User: The target is a DUF5348 domain-containing protein from Sphingobacteriaceae: MGLPLRITFDDKDYVYQIVNSKLVGPNTTELELLLNGEKVEIVKDARMVWTLKDGGIVLDPNLVQALGRSVSLRLRM

The starting binder is a nanobody: QLQLVESGGGLVQAGGSMRLSCAASRNIKLLDVGWHRQAPGKQRELVAKISLGSTNYADSVKGRFTISRDNTKNTVYLQMNSLKVEDTAVYYCAAGAGGGSWTYWGQGTQVTVSS

The two are predicted to dock like this:
């Protein structure tokens, strides 16, 4: 479980943790996160766009992009 | 795909109470959920909003309306007490990430308050 990281989106603060079973790096295209304690999985497609993998929780697509960009910047992905 | 379905509307006498329900087809725990209303000839207005950790109300409904969330049922409620004729409107449930942006909308439920 990675250290908690913060992102601000639409004037709200979120806390996420990277919980991937494998070490994440520049070539990672699937992220498993805990976002405010909720399990979230996002994937990067060939156009470098992050999307929410089908699952139980709904997020704004723009927040999903912000999450993917935040991870990318912090981990040099 | 997220669907929001409102229920619980109908006819009620002034001074009465009514509870509206907004059932979501998926987990919306991290979204803001708001109840909006639109009376004939009026602009749609936000009357109550629930966020993670807070609630907000329009001045016109403070002390009379209560928004609540049951995350185990993916359902948001609007309890409306001391209803007035001016509360007559179509009530819509909406969800979004915040900042006044509402991405998902229900089809609405009519509330009619008779004198």
């Amino acid at each position: 479980m990675g250290l908690p990281l913060r992102i601000t989106f639409d004037d709200k603060d979120y806390v996420y943790q990277i919980v991937n079973s494998k070490l994440v790096g520049p070539n990672t295209t699937e992220l498993e996160l805990l976002l405010n304690g909720e399990k979230v999985e996002i994937v990067k497609d060939a156009r470098m766009v992050w999307t929410l993998k089908d699952g139980g929780i709904v997020l704004d697509p723009n927040l999903v992009q912000a999450l993917g960009r935040s991870v990318s910047l912090r981990l040099r992905m | 795909q997220l669907q929001l379905v409102e229920s619980g509307g109908g006819l009620v006498q002034a001074g009465g109470s009514m509870r509206l329900s907004c059932a979501a087809s998926r987990n919306i725990k991290l979204l803001d959920v708001g109840w909006h209303r639109q009376a004939p000839g009026k602009q749609r207005e936000l009357v109550a909003k629930i966020s993670l950790g807070s609630t907000n109300y329009a001045d016109s409904v403070k002390g009379r309306f209560t928004i609540s969330r049951d995350n185990t049922k993916n359902t948001v409620y609007l309890q409306m007490n001391s209803l007035k004729v001016e509360d007559t409107a179509v009530y819509y449930c909406a969800a979004g990430a915040g900042g006044g942006s509402w991405t998902y909308w229900g089809q609405g439920t009519q509330v009619t308050v008779s004198s």

Where do they meet?

Reply: The binder's CDR1 lies along the target loop from Gly55 to Asp60 and reaches target strand residues Leu35 and Glu38. Its CDR3 meets target Lys12 and Asp60. Numbering is sequential along each chain, without an antibody scheme. All structures and changes in binding here are computed, and none is confirmed by measurement.

User: Each step mutates the incumbent, the best binder so far. What is the expected outcome of Leu52Phe?

Reply: Predicted binding is about unchanged, so the incumbent stays. In CDR2, leucine only grazes target Asn36, while phenylalanine rests against target Lys12 and Tyr14. The added contact brings no evident benefit.

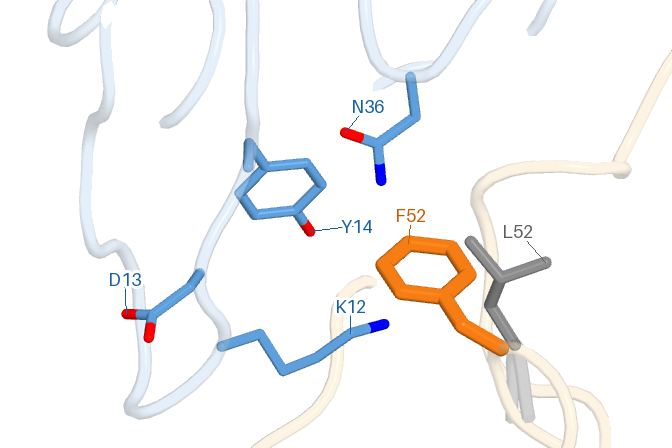
Leu52Phe, with the old side chain gray, the new one orange, and target residues including Lys12, Tyr14 and Asn36 blue. Each close-up shows one of several predicted models, with close polar atoms joined by dashes; the discussion ignores those that don't recur across predictions.

User: Would swapping the incumbent for Leu30Trp + Gly99Lys improve predicted binding?

Reply: No, a large predicted setback. Binder Leu30 nestles among target Leu35, Glu38, Ile57 and Leu59, while Gly99 in CDR3 brushes target Asp10. The variant cannot be placed reliably. Tryptophan may overfill that mostly hydrophobic patch, but either mutation could be responsible.

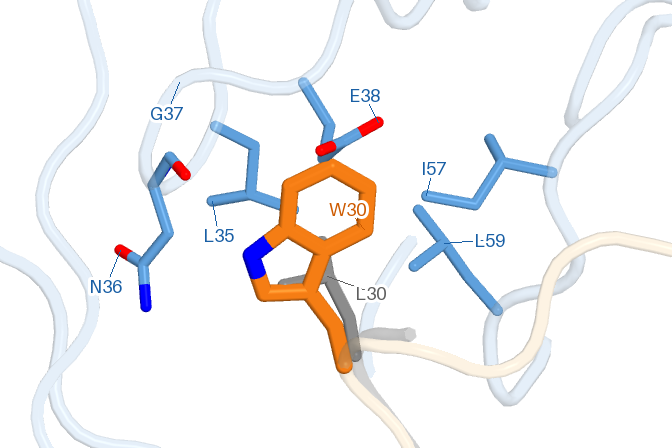
Leu30Trp overlaid on the earlier pose, near target Leu35, Glu38, Ile57 and Leu59.

User: With Leu31Met, would the binder hold on more firmly?

Reply: No, less firmly, the prediction says. This CDR1 leucine leans on target Val58. The variant's pose is uncertain, though a branched side chain may fit there better than flexible methionine.

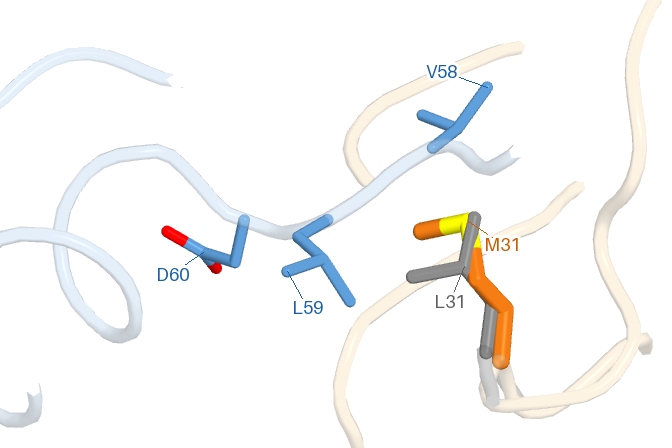
Leu31Met beside target Val58, Leu59 and Asp60.

User: What is expected from Leu30His?

Reply: Diminished binding is predicted. No dependable pose emerges, but polar histidine plausibly makes a poor substitute for leucine against target Leu35, Ile57 and Leu59.

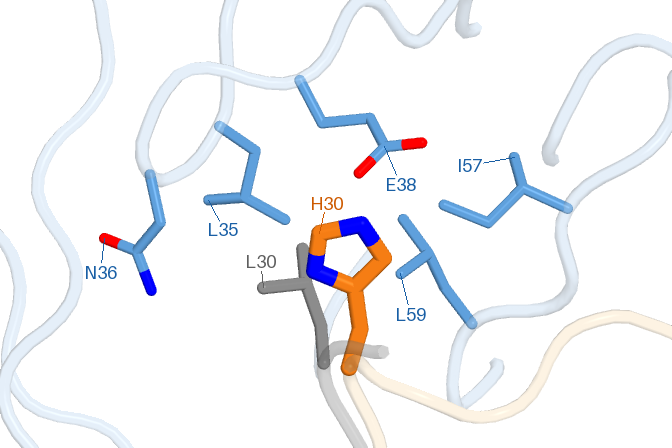
Leu30His among target Leu35, Glu38, Ile57 and Leu59.

User: Would Lys29Gly improve on the incumbent?

Reply: No, it is predicted to be a lateral change, and is not kept. The CDR1 lysine lies against target Glu38 and forms a salt bridge with it, whereas glycine makes no lasting contact. That charge pair apparently adds little overall.

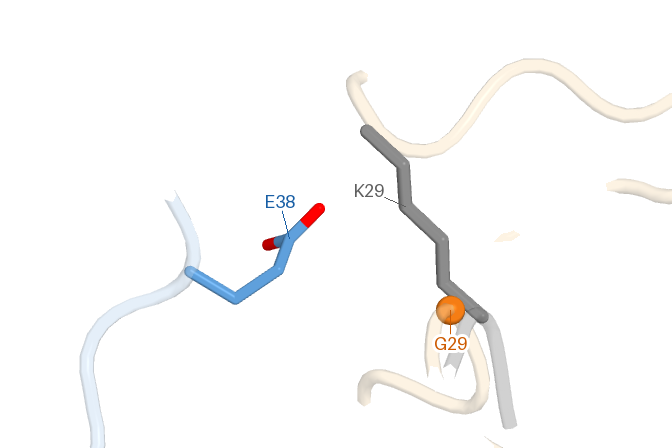
Lys29Gly beside target Glu38.

User: Would Asn27Asp + Leu52Ile give a firmer hold?

Reply: No, a weaker one is predicted. Asn27 in CDR1 forms backbone hydrogen bonds with target Gly56 and Val58 and touches Ile57, while binder Leu52 hardly reaches the target. The variant has no trustworthy pose. Aspartate might repel nearby target Glu38, but the mutations' effects cannot be separated.

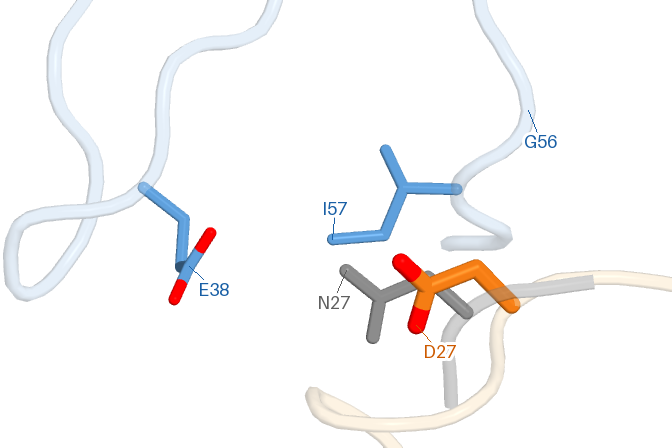
Asn27Asp near target Glu38, Gly56 and Ile57.

User: What is the likely outcome of Gly98Tyr?

Reply: The predicted outcome is improved binding, making this the new incumbent. The CDR3 glycine skims target Asp10 and Lys12. Tyrosine instead rests on target Pro61, and the backbones of binder residues 98 and 99 hydrogen-bond to target Asp60. Binder Leu52 gains contact with target Lys12, while binder Ala97 loses its backbone bond to that lysine. Aromatic rings pair well with proline, which may help settle the loop.

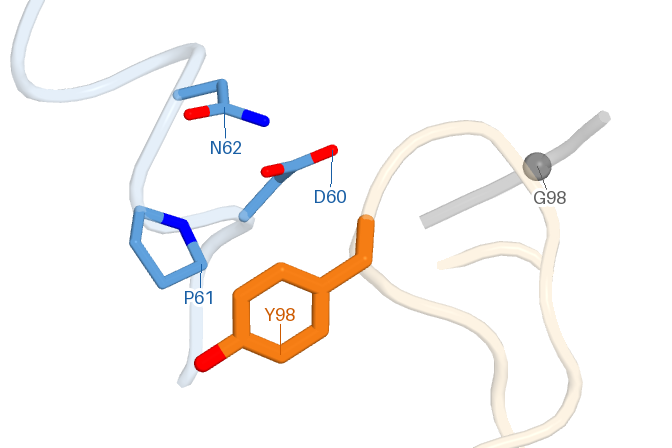
Gly98Tyr near target Asp60, Pro61 and Asn62, with the old binder overlaid on the new pose.

User: Would switching to Ser51Phe + Ala97Phe be an improvement?

Reply: Yes, a predicted improvement, and both carry forward. Ser51 in CDR2 and Ala97 in CDR3 scarcely touch the target. Binder Phe51 now covers target Lys12 and Tyr14, and binder Phe97 lies along target Leu59, Asp60 and Pro61. Binder Tyr98 picks up target Asp10, while binder Leu31 and Leu52 lose some packing. The rings probably bury more surface, though neither can be credited alone.

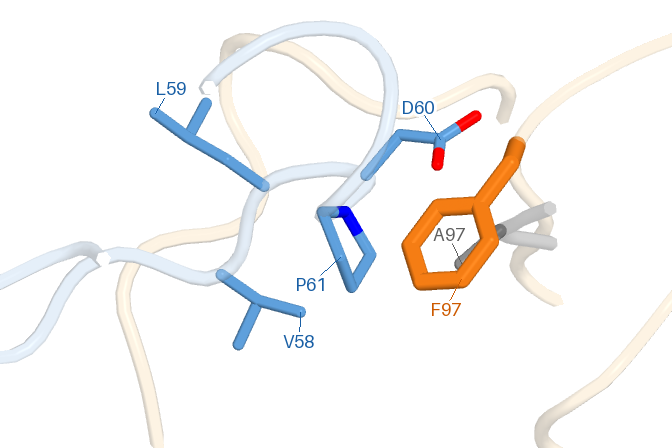
Ala97Phe against target Val58, Leu59, Asp60 and Pro61.

User: Would Leu31His + Phe51Met grip the target more tightly?

Reply: No, far less tightly, by prediction. The mutations replace a leucine on target Val58 and a ring on target Lys12 and Tyr14. Both patches may suffer, but without a credible pose the cause stays open.

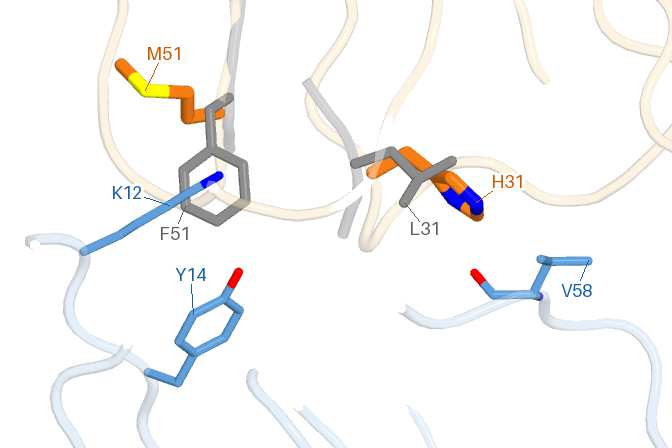
Leu31His + Phe51Met with target Lys12, Tyr14 and Val58.

User: What should Leu30Asn do to binding?

Reply: It is expected to diminish it greatly. The variant's placement is unresolved, but a polar amide seems ill suited to replace leucine among target Leu35, Ile57 and Leu59, whose side chains offer no hydrogen bonds.

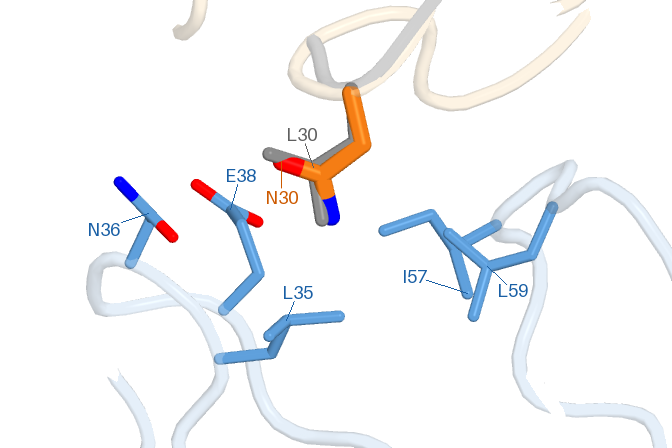
Leu30Asn overlaid on the earlier pose, near target Leu35, Ile57 and Leu59.

User: Would trading the incumbent for Asn27Met help?

Reply: No, a computed setback. Methionine keeps the backbone bonds to target Gly56 and Val58, but merely touches target Glu38, to which the incumbent's asparagine donates a hydrogen bond. Binder Leu30 also loses contact with that glutamate. These losses may outweigh a new bond from binder Lys29 to the backbone of target Asn36.

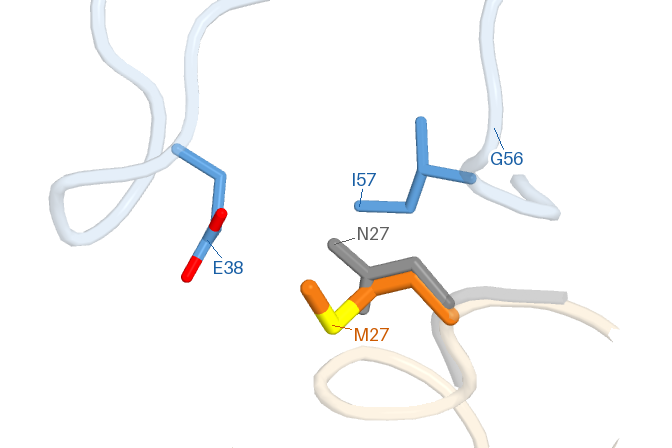
Asn27Met near target Glu38, Gly56 and Ile57.

User: With Tyr98His, would the binder hold more firmly?

Reply: Yes, more firmly in the prediction, and it becomes the incumbent. Tyrosine sits against target Asp10, whereas histidine sits against target Lys12, and binder Asp32 loses its salt bridge to that lysine. These contacts do not readily explain the gain.

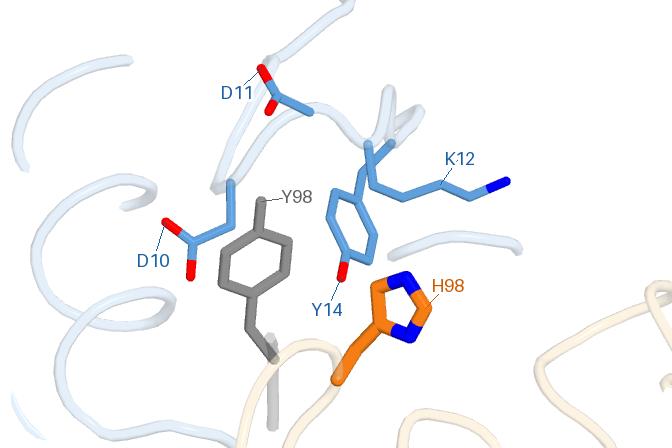
Tyr98His near target Asp10, Lys12 and Tyr14.

User: What is the expected result of Leu52Trp + Phe97Lys?

Reply: Much diminished binding is predicted. Tryptophan gains packing on target Asn36, but lysine keeps only target Asp60, giving up the ring's contacts with Leu59 and Pro61. CDR1 contacts shift too, with binder Asn27 losing its backbone bond to target Gly56. Losing the ring is a plausible cause, though it is not isolated.

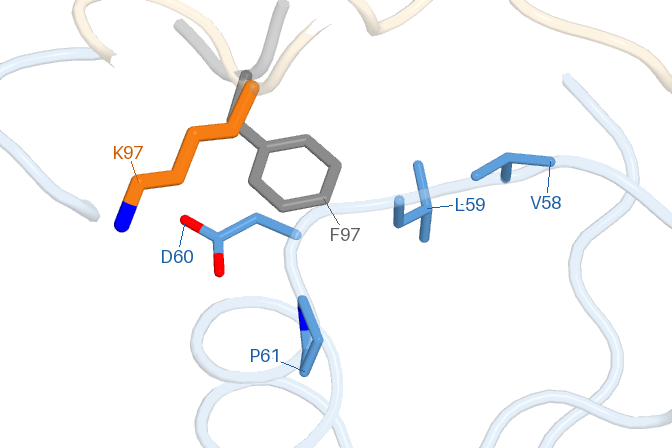
Phe97Lys beside target Leu59, Asp60 and Pro61.

User: Would Arg26Ala + Leu52Asn make a better binder?

Reply: No, a large setback is predicted. Arg26 in CDR1 hydrogen-bonds to the backbone of target Gly55 and Ile57 and lies on Val58, while alanine barely reaches that loop. Binder position 52 remains marginal, and binder Asp32 regains its salt bridge with target Lys12. The contacts point toward the missing arginine, although both mutations may contribute.

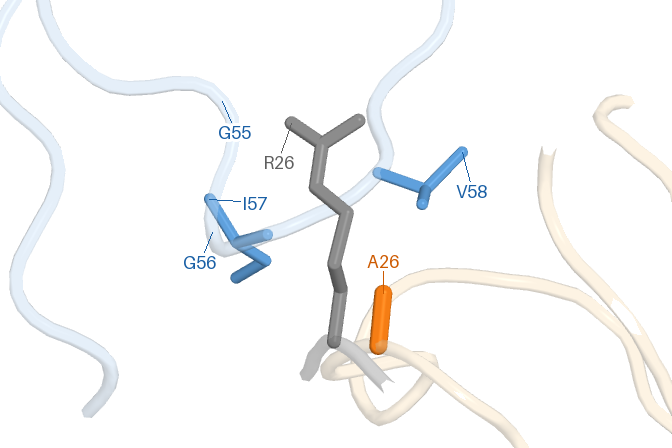
Arg26Ala along target Gly55, Gly56, Ile57 and Val58.

User: Would Leu30Asn + Phe51Tyr tighten the hold?

Reply: No, the modelled hold is far weaker. No convincing pose shows how tyrosine meets target Lys12 and Tyr14. Leu30Asn alone already fares very poorly, so lost hydrophobic packing could suffice, leaving the tyrosine's effect unknown.

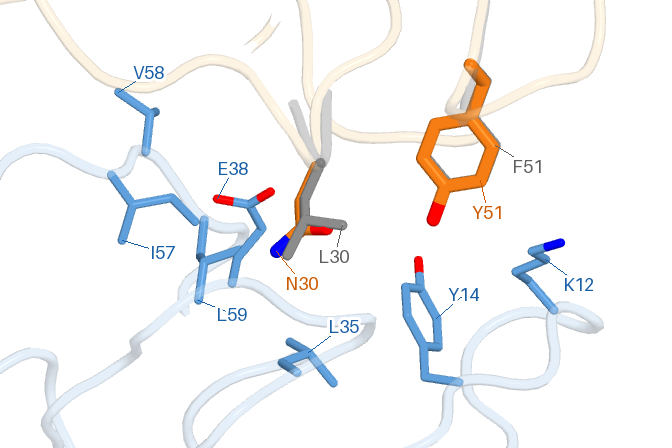
Leu30Asn + Phe51Tyr overlaid on the earlier pose, with target Lys12, Tyr14, Leu35, Ile57 and Leu59.

User: What outcome is expected for Asn27Thr?

Reply: Computed binding is greatly diminished. Threonine keeps a hydrogen bond to target Glu38 but loses the backbone pairing with target Gly56 and Val58, and binder Leu2 and Arg26 come off that valine. New bonds from binder Arg26 and Lys29 do not appear to compensate. Branching close to the backbone may distort CDR1.

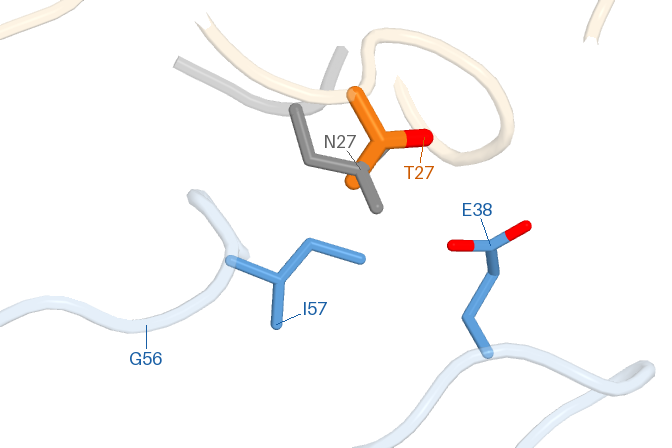
Asn27Thr near target Glu38, Gly56 and Ile57.

User: Would replacing the incumbent with Leu30Val improve predicted binding?

Reply: No, a large computed setback. Valine still touches target Glu38, Ile57 and Leu59, but no longer Leu35. It is one carbon shorter, suggesting that reach matters here as well as hydrophobicity.

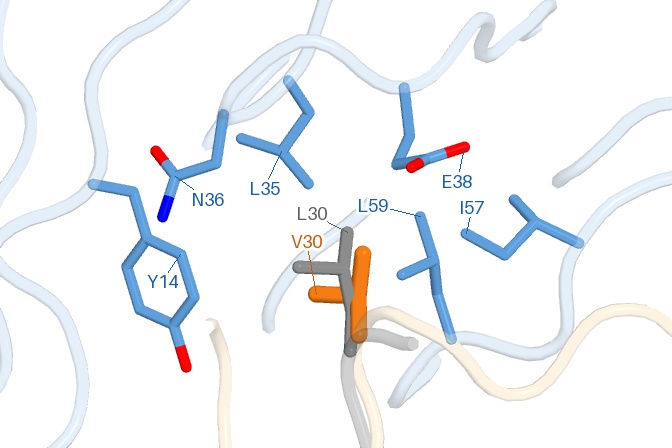
Leu30Val among target Leu35, Glu38, Ile57 and Leu59.

User: Which design comes out best?

Reply: The one carrying Ser51Phe + Ala97Phe + Gly98His: QLQLVESGGGLVQAGGSMRLSCAASRNIKLLDVGWHRQAPGKQRELVAKIFLGSTNYADSVKGRFTISRDNTKNTVYLQMNSLKVEDTAVYYCAAGFHGGSWTYWGQGTQVTVSS

It is predicted to bind far better than the start, with moderate confidence in its interface.

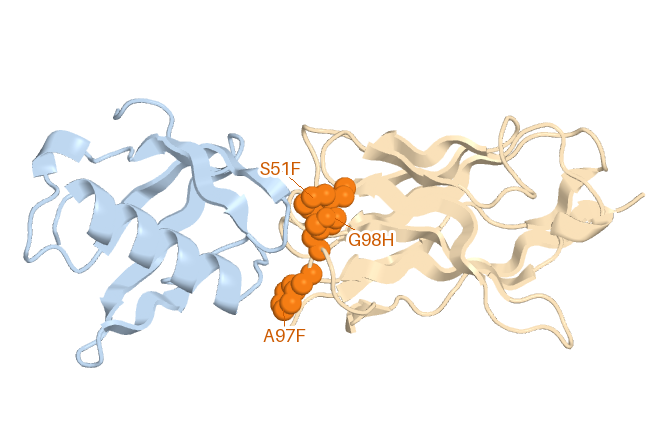
The final complex, with the target pale blue, the binder pale orange and side chains that differ from the start as orange spheres.

User: What does this target want from a binder?

Reply: The predictions favor a CDR1 fitted closely to the target loop from Gly55 to Leu59. On the binder, that means Arg26 bonding to the loop's backbone, Asn27 pairing with that backbone while reaching target Glu38, and Leu31 resting on target Val58. The clearest preference is for leucine at binder position 30, where shorter or polar replacements all fare worse.

They also favor rings alongside this core: phenylalanine at binder position 51 on target Lys12 and Tyr14, and at binder position 97 on target Leu59 to Pro61, supported as a pair. At binder position 98, tyrosine beats glycine, and histidine beats tyrosine once both phenylalanines are present.

Binder positions 29 and 52 each tolerate the one mutation tried there alone, so a salt bridge or extra contact need not improve predicted binding. The changes to avoid are those that disturb CDR1's hydrogen bonds or trade fitted hydrophobic side chains for polar or charged ones.